Student: The target is an N6-adenine-specific methylase from Mycoplasmatota, with this sequence: MLRIISGKYRHLNIKQPKTTNTRPTMDRVREAIFSSIRFNLEGSCILDLFAGSGAYSFEALSNFAAKSVAIDNNSEAINTIKENALMLKIENIEIIKDDVLNFLNTKIGRTFDFIFIDAPYNEYELVNKCLELICNHKFLTRNGLIILETDNHLRINIPDKLTIQKQKKYGRVDILFIANNN

The starting design is a 65-residue minibinder: MTEREREEIRELIEKLRRVIPRLEGIDRDNAELLLRALQEAKNSREARVIIMYARFELKYIEENQ

Modelled complex:
């Protein structure tokens, strides 16, 4: 089980999917991410790619984000997110069973202030394609931020219209804070 | 930033300074983050958001201690 670290749902636990191929995000990693963006979350719109348990979505909503859209192609992940939302009595989450690339190719016109990317290990080409689609289809608001968790930042290709604003390392994981290159 | 916002920030800083020594773990980390944010607020938009979070945090602390 994971716990919510900050905001109005802090110390409440959420369930993890039994069949996820990704490791759980550590409390320390989530704490570091959210201490960095916490005061910009109020009223924001969130996209949670590869949502898993919905940990990023629920932490953002706990910090007064207006809504989150959580995407995962795994049925157990989707059911887990739904169960967690029910347990927390959270209604401002849209939970979509879809392929991330299909979502990014078909839902053009939607925009988000924060986009979380925590793809399975070794899926660097998948992440790179997500970044290109986010950039080309303008899913990120002008002042928005992509938060990318990766174990190998050297395999990540940042499109020219995006830039790394900040990078933090936690053990063997890098967190990239990526903004529009205005 | 308005004078009312400055006064409210000063009051919230004082309250946070009194409670932080009694806090541990994530609750202390959260309170210390808020203290720094209040001290660094530069305009009314930042102040409004941080004041809201600080009031929420202090209410949580008082209700759970």
């Amino acid at each position: 089980m994971l716990r919510i670290i900050s905001g109005k749902y802090r110390h409440l636990n959420i369930k993890q999917p039994k069949t996820t191929n990704t490791r759980p995000t550590m409390d320390r990693v989530r704490e570091a991410i959210f201490s960095s963006i916490r005061f910009n979350l109020e009223g924001s719109c969130i996209l949670d790619l590869f949502a898993g348990s919905g940990a990023y979505s629920f932490e953002a909503l706990s910090n007064f984000a207006a809504k989150s859209v959580a995407i995962d192609n795994n049925s157990e992940a989707i059911n887990t997110i739904k169960e967690n939302a029910l347990m927390l009595k959270i209604e401002n989450i849209e939970i979509i069973k879809d392929d991330v690339l299909n979502f990014l190719n078909t839902k053009i016109g939607r925009t988000f202030d924060f986009i979380f990317i925590d793809a399975p290990y070794n899926e660097y080409e998948l992440v790179n394609k997500c970044l290109e689609l986010i950039c080309n289809h303008k899913f990120l608001t002008r002042n928005g931020l992509i938060i990318l968790e990766t174990d190998n930042h050297l395999r990540i290709n940042i499109p020219d219209k995006l830039t790394i604003q900040k990078q933090k390392k936690y053990g063997r994981v890098d967190i990239l804070f990526i903004a529009n290159n205005n | 930033m308005t004078e009312r916002e400055r006064e409210e920030i000063r009051e919230l800083i004082e309250k946070l300074r009194r409670v932080i020594p009694r806090l541990e773990g994530i609750d202390r980390d959260n309170a210390e983050l808020l203290l720094r944010a209040l001290q660094e607020a530069k305009n009314s938009r930042e102040a409004r958001v941080i004041i809201m979070y600080a009031r929420f945090e202090l209410k949580y602390i008082e209700e759970n201690q």

Where do they meet?

Tutor: The binder's second and third helices lie against the target's N-terminal stretch, including I5, R10 and H11, and a helix bearing S35, R38 and F39. Target loop residues E42 and F64 sit alongside. The structures and all effects on binding are computed estimates, untested by experiment.

Student: The first trial is M52F, in helix 3. The methionine rests against target E42 and F64. What happens?

Tutor: Predicted binding is improved, making this the incumbent, the best design so far and the base for subsequent substitutions. F52 packs against target F64, and binder Y53 gains contact with E42, although binder N30 and Y60 each lose a hydrogen bond. A rigid aromatic ring may suit F64 better than flexible methionine does.

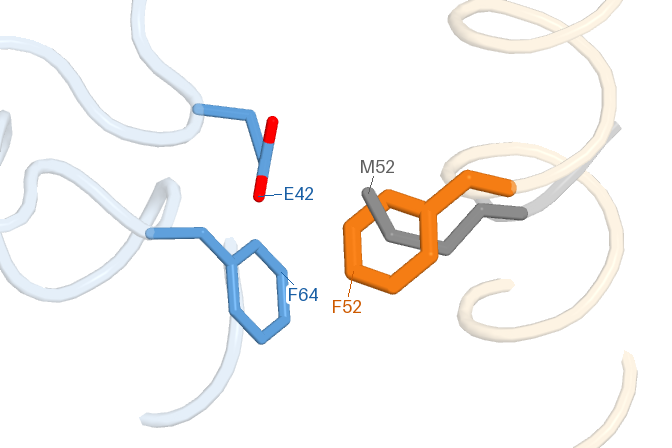
M52F beside target E42 and F64, with the old side chain gray, the new one orange and target residues blue. Dashes in these pictures mark polar contacts in a single prediction; some don't hold up in repeat predictions, and the text doesn't count them.

Student: What about I26A, L34I and Y60H together? I26 touches target I5, L34 touches F39, and Y60 lies against R10 and H11.

Tutor: The modelled interface deteriorates, and the binder cannot be placed reliably. Smaller side chains at 26 and 60 could cost packing, but this trial cannot separate the substitutions.

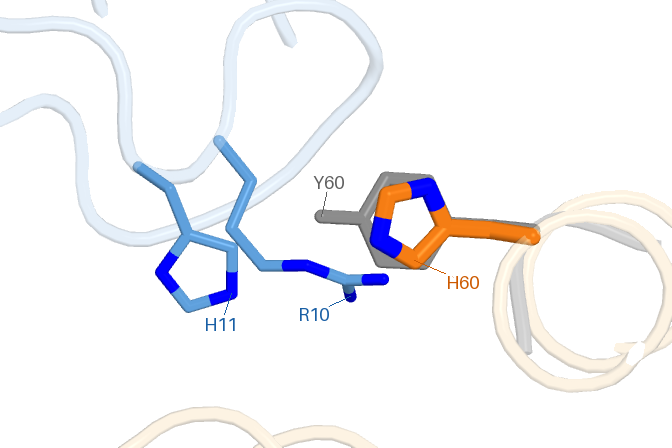
Y60H with target R10 and H11.

Student: And Y60H alone, replacing that tyrosine against target R10 and H11?

Tutor: Predicted binding is reduced. Histidine packs against R10 and hydrogen-bonds to it, but loses contact with H11. The larger tyrosine ring probably covers this patch better, so a new hydrogen bond need not be a net gain.

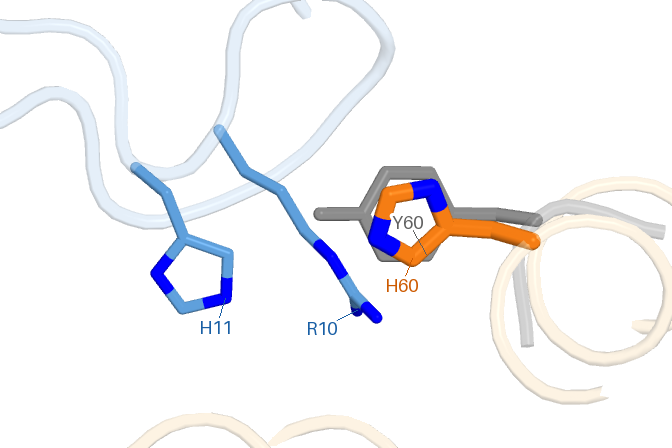
The single substitution Y60H near target R10 and H11.

Student: Next come D27N, L33F and Y60L. D27 forms a salt bridge with target R10 and a hydrogen bond with H11. L33 touches target S35 and F39, while Y60 touches R10 and H11.

Tutor: This is expected to be a much weaker binder, with no dependable pose. Asparagine removes the charge that pairs with R10, and phenylalanine may crowd the target helix. Either could contribute, as could losing the ring at 60.

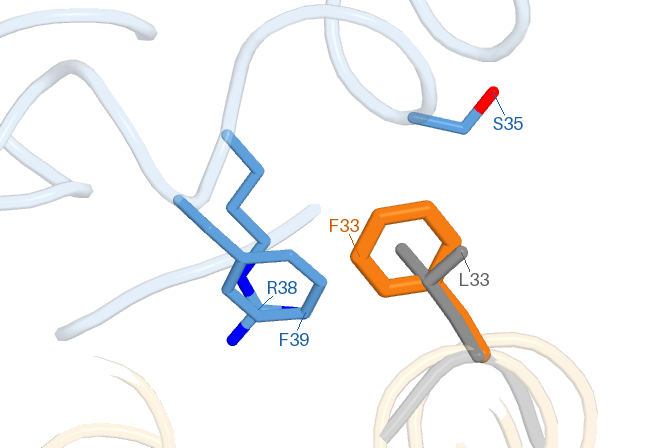
L33F laid onto the incumbent's pose, with target S35, R38 and F39.

Student: How about D29N, N30Y and E57I? D29 sits near the like-charged target E31, N30 hydrogen-bonds to the backbone of target I5, and E57 forms salt bridges with R10 and R38.

Tutor: Predicted binding is sharply reduced, and the binder's placement is uncertain. Any relief of repulsion at 29 is probably outweighed by removing the acid at 57, putting a bulky ring at 30, or both.

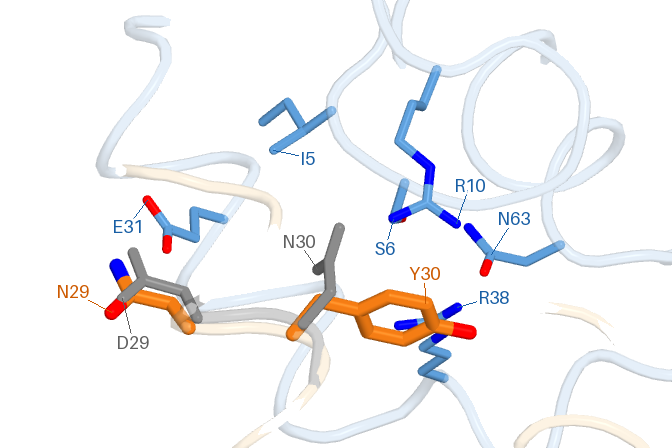
N30Y and D29N laid onto the incumbent's pose, near target I5, R10, E31 and R38.

Student: Then L34A with I50V? L34 packs against target F39, while I50 has no consistent target contact in the incumbent.

Tutor: The modelled interface improves greatly, and both substitutions are carried forward. A34 only grazes F39 and V50 has no consistent partner, but binder I26 now also reaches target R3, R10 and H11. Binder Y53 loses its packing against N63. The smaller side chains may let the helices settle differently on the target, though their own contacts don't explain the gain and neither can be credited alone.

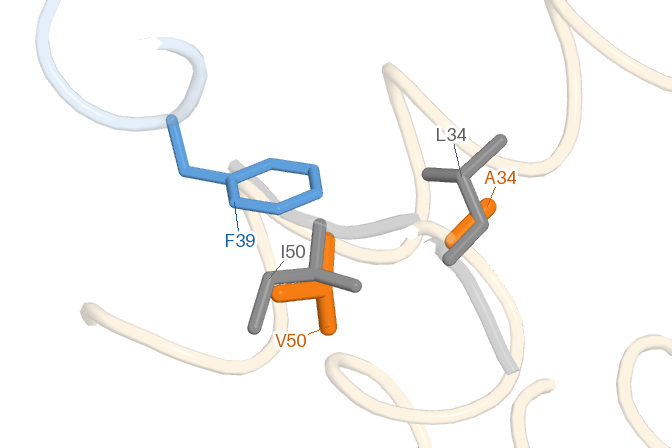
L34A and I50V with target F39.

Student: What follows from I26A, F56L and E57R? I26 now touches target R3, I5, R10 and H11. F56 lies against target G7, K8 and F64, and E57 pairs with R10 and R38.

Tutor: The combination is predicted to destabilize the complex severely, leaving no reliable pose. It shrinks two packing side chains and puts a positive charge beside two target arginines, all plausible costs.

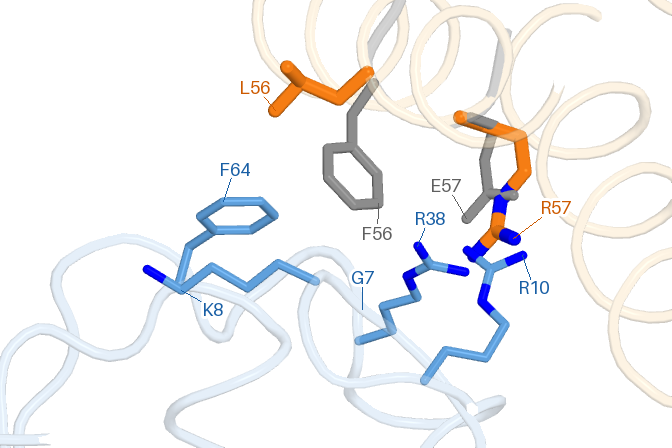
F56L and E57R laid onto the incumbent's pose, with target G7, K8, R10, R38 and F64.

Student: Now A34V, I51K and Y53F. A34 grazes target F39, and I51 has no regular partner. Y53 packs against target R38, F39 and F64 and hydrogen-bonds to the backbones of R38 and N63.

Tutor: This is expected to be a stronger binder, and it becomes the incumbent. V34 packs against F39, while K51 makes no steady contact. F53 gives up the hydroxyl's hydrogen bonds but nestles among target R38, F39, E42 and F64. Binder N30 gains hydrogen bonds to target R10 and the G7 backbone, and binder L33 reaches R38. The hydroxyl appears dispensable here, and valine may fit well beside F39, but the gain belongs to the set.

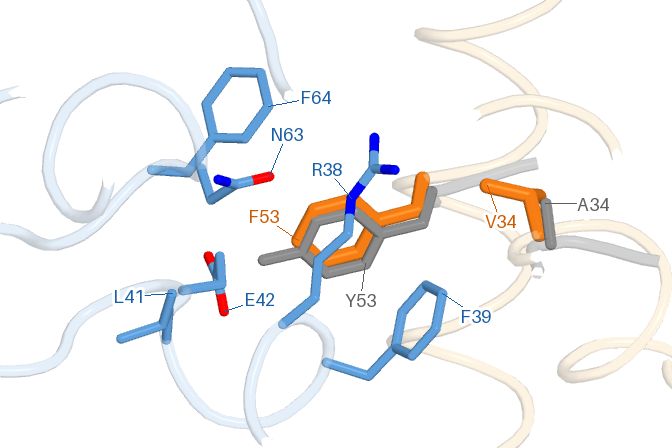
Y53F and A34V among target R38, F39, E42, N63 and F64.

Student: What about D27Q and L33I? D27 has its salt bridge to target R10 and both touches and hydrogen-bonds to H11. L33 lies against target S35, R38 and F39.

Tutor: The modelled interface deteriorates badly, and the new contacts cannot be trusted. Glutamine cannot make the salt bridge, and isoleucine branches closer to the backbone than leucine, which may spoil the fit. Their shares of the loss are unknown.

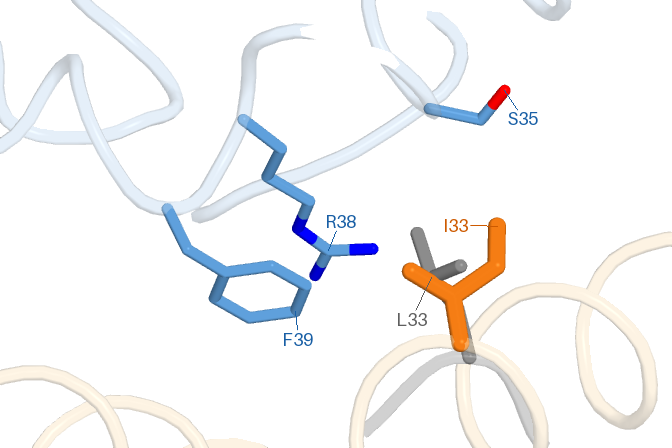
L33I with target S35, R38 and F39.

Student: And E57R by itself, at the glutamate that pairs with target R10 and R38?

Tutor: Predicted binding is greatly reduced, with no convincing pose. Reversing the charge probably turns attraction to both arginines into repulsion. That could account for the earlier combination containing E57R, so that trial says little about I26A or F56L.

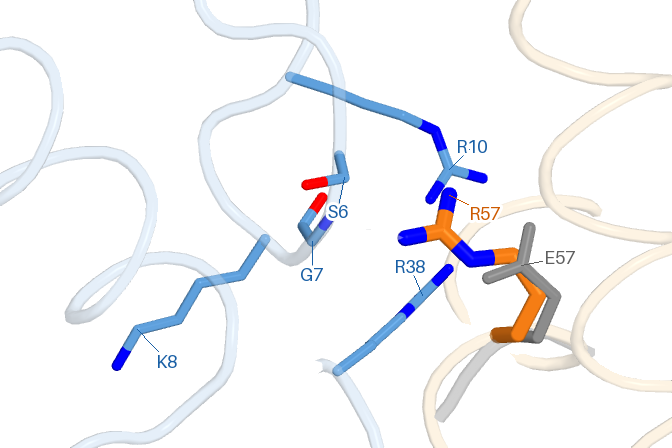
E57R laid onto the incumbent's pose, near target K8, R10 and R38.

Student: What does L33Y do, where leucine touches target S35, R38 and F39?

Tutor: It is predicted to destabilize the complex markedly. Tyrosine keeps those partners and adds a hydrogen bond to the S35 backbone, while binder N30 loses its bond to target R10. The contacts hardly explain so large a loss, though the bigger ring may nudge helix 2 out of position.

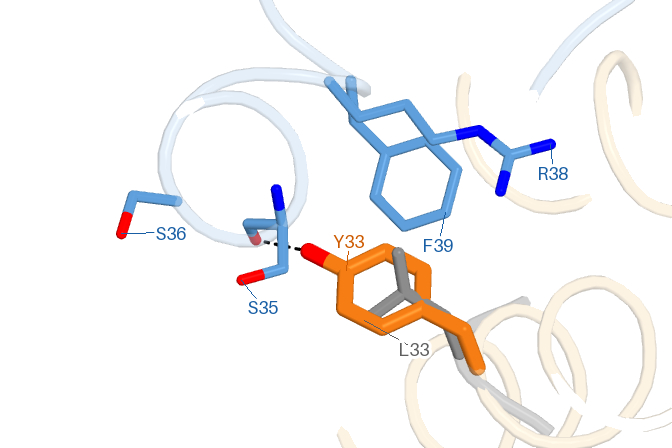
L33Y beside target S35, S36, R38 and F39.

Student: How does E57D fare, again at the salt bridges to target R10 and R38?

Tutor: A weaker binder is expected. Aspartate keeps both bridges, but binder N30 loses its contacts with R10 and its hydrogen bond to the target's G7 backbone. The shorter acid may draw R10 away from N30, suggesting that reach matters as well as charge.

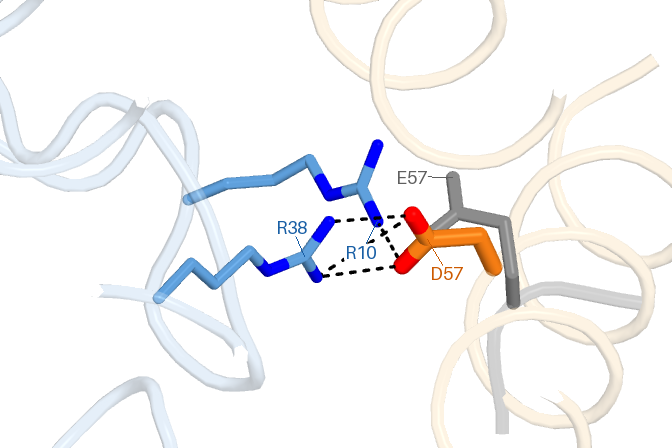
E57D with target R10 and R38.

Student: And R48L? That helix 3 arginine forms a salt bridge with target E42.

Tutor: Predicted binding is reduced. Leucine finds no lasting partner, and binder N30 loses its hydrogen bond to target R10. The charge pair seems useful, and a hydrophobic side chain cannot replace it.

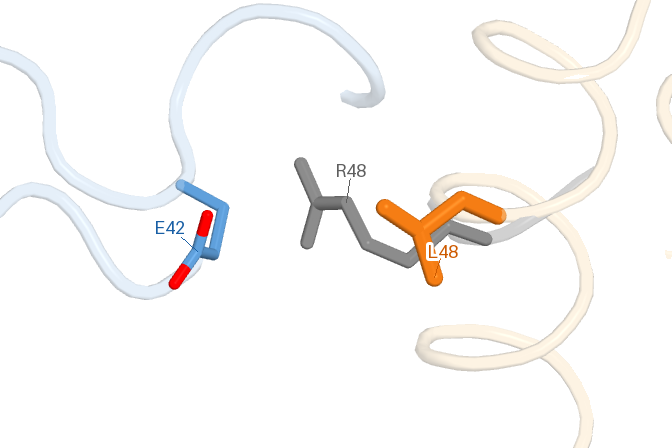
R48L near target E42.

Student: Next are I26G, F56G and Q65R. I26 covers target R3, I5, R10 and H11, and F56 meets G7, K8 and F64. Q65, at the binder's tail, has no regular contact.

Tutor: The modelled interface deteriorates severely, and no trustworthy pose emerges. Glycine removes both packing side chains and tends to loosen helices. That seems a likelier cause than the tail substitution, though none is isolated.

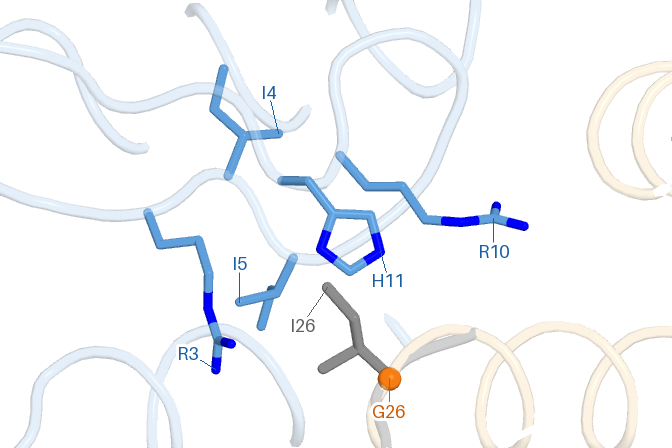
I26G laid onto the incumbent's pose, with target R3, I5, R10 and H11.

Student: What about A37E, F53W and Y60F? A37 touches target F39, F53 sits among R38, F39, E42 and F64, and Y60 rests on R10.

Tutor: This is expected to be a far weaker binder. E37 scarcely reaches F39, and W53 touches target R38, N63 and F64 but leaves F39 and E42. F60 meets R10 and H11, while binder L33 loses R38 and F39. Added charge and bulk may together disrupt the hydrophobic packing around F39.

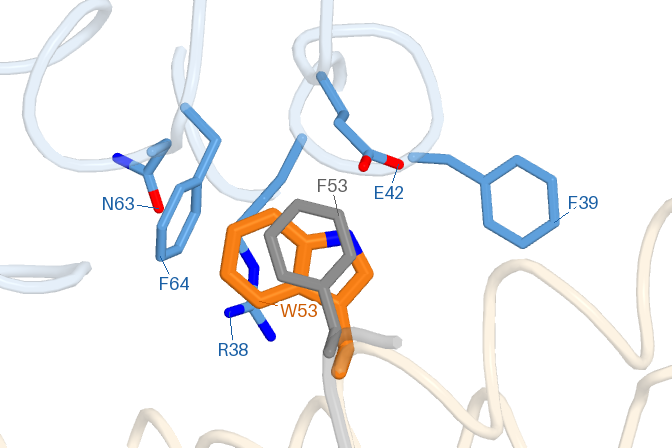
F53W among target R38, F39, E42, N63 and F64.

Student: And V49A, F52E and F53G? V49 touches target F39, F52 meets E42 and F64, and F53 contacts all of those plus R38.

Tutor: Predicted binding is greatly reduced. A49 and G53 only brush F39, E52 has no steady partner, and binder R48 loses its salt bridge to E42. Binder N30 also loses hydrogen bonds. Stripping away hydrophobic surface while placing an acid near target E42 probably explains the loss.

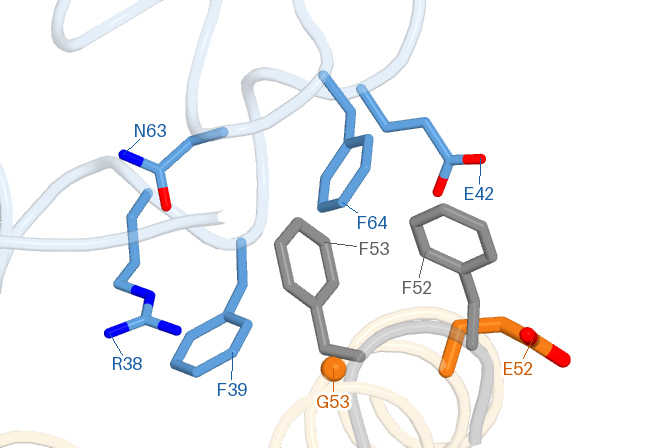
F53G and F52E with target R38, F39, E42, N63 and F64.

Student: Which design comes out best overall?

Tutor: The incumbent from the eighth trial, which differs from the start by L34V, I50V, I51K, M52F and Y53F. Its interface is modelled with confidence, and its predicted binding is much improved. Its sequence is: MTEREREEIRELIEKLRRVIPRLEGIDRDNAELVLRALQEAKNSREARVVKFFARFELKYIEENQ

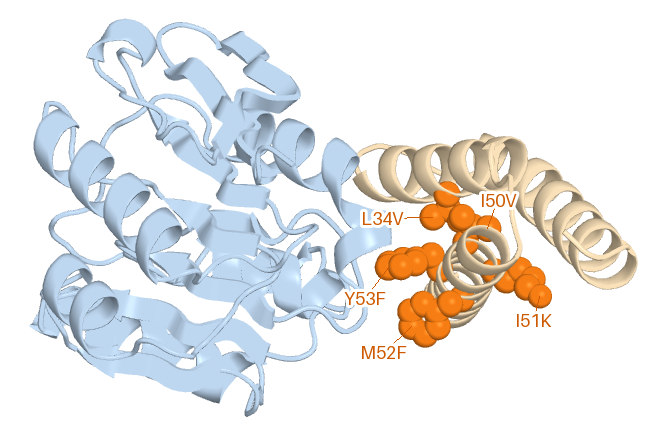
The final complex, with the target pale blue, the binder pale orange and side chains that differ from the start as orange spheres.

Student: So what does this target want from a binder?

Tutor: The predictions favor closely fitted hydrophobic packing around target F39 and F64. The binder supplies phenylalanines at 52, 53 and 56, leucine at 33, and small nonpolar residues at 34, 37 and 49. Along the target's N-terminal stretch, binder I26 and Y60 provide packing and N30 provides hydrogen bonds.

They also favor complementary charges: glutamate at binder position 57 for target R10 and R38, arginine at 48 for E42, and probably aspartate at 27 for R10. Single substitutions support the choices at 33, 48, 52, 57 and 60, while the rest rely on combinations and contacts.

They disfavor reversing or shortening the acid at 57, tyrosine at 33, leucine at 48 and histidine at 60. Less certainly, they argue against glycine at packing positions and against crowding target F39 with charged or oversized side chains.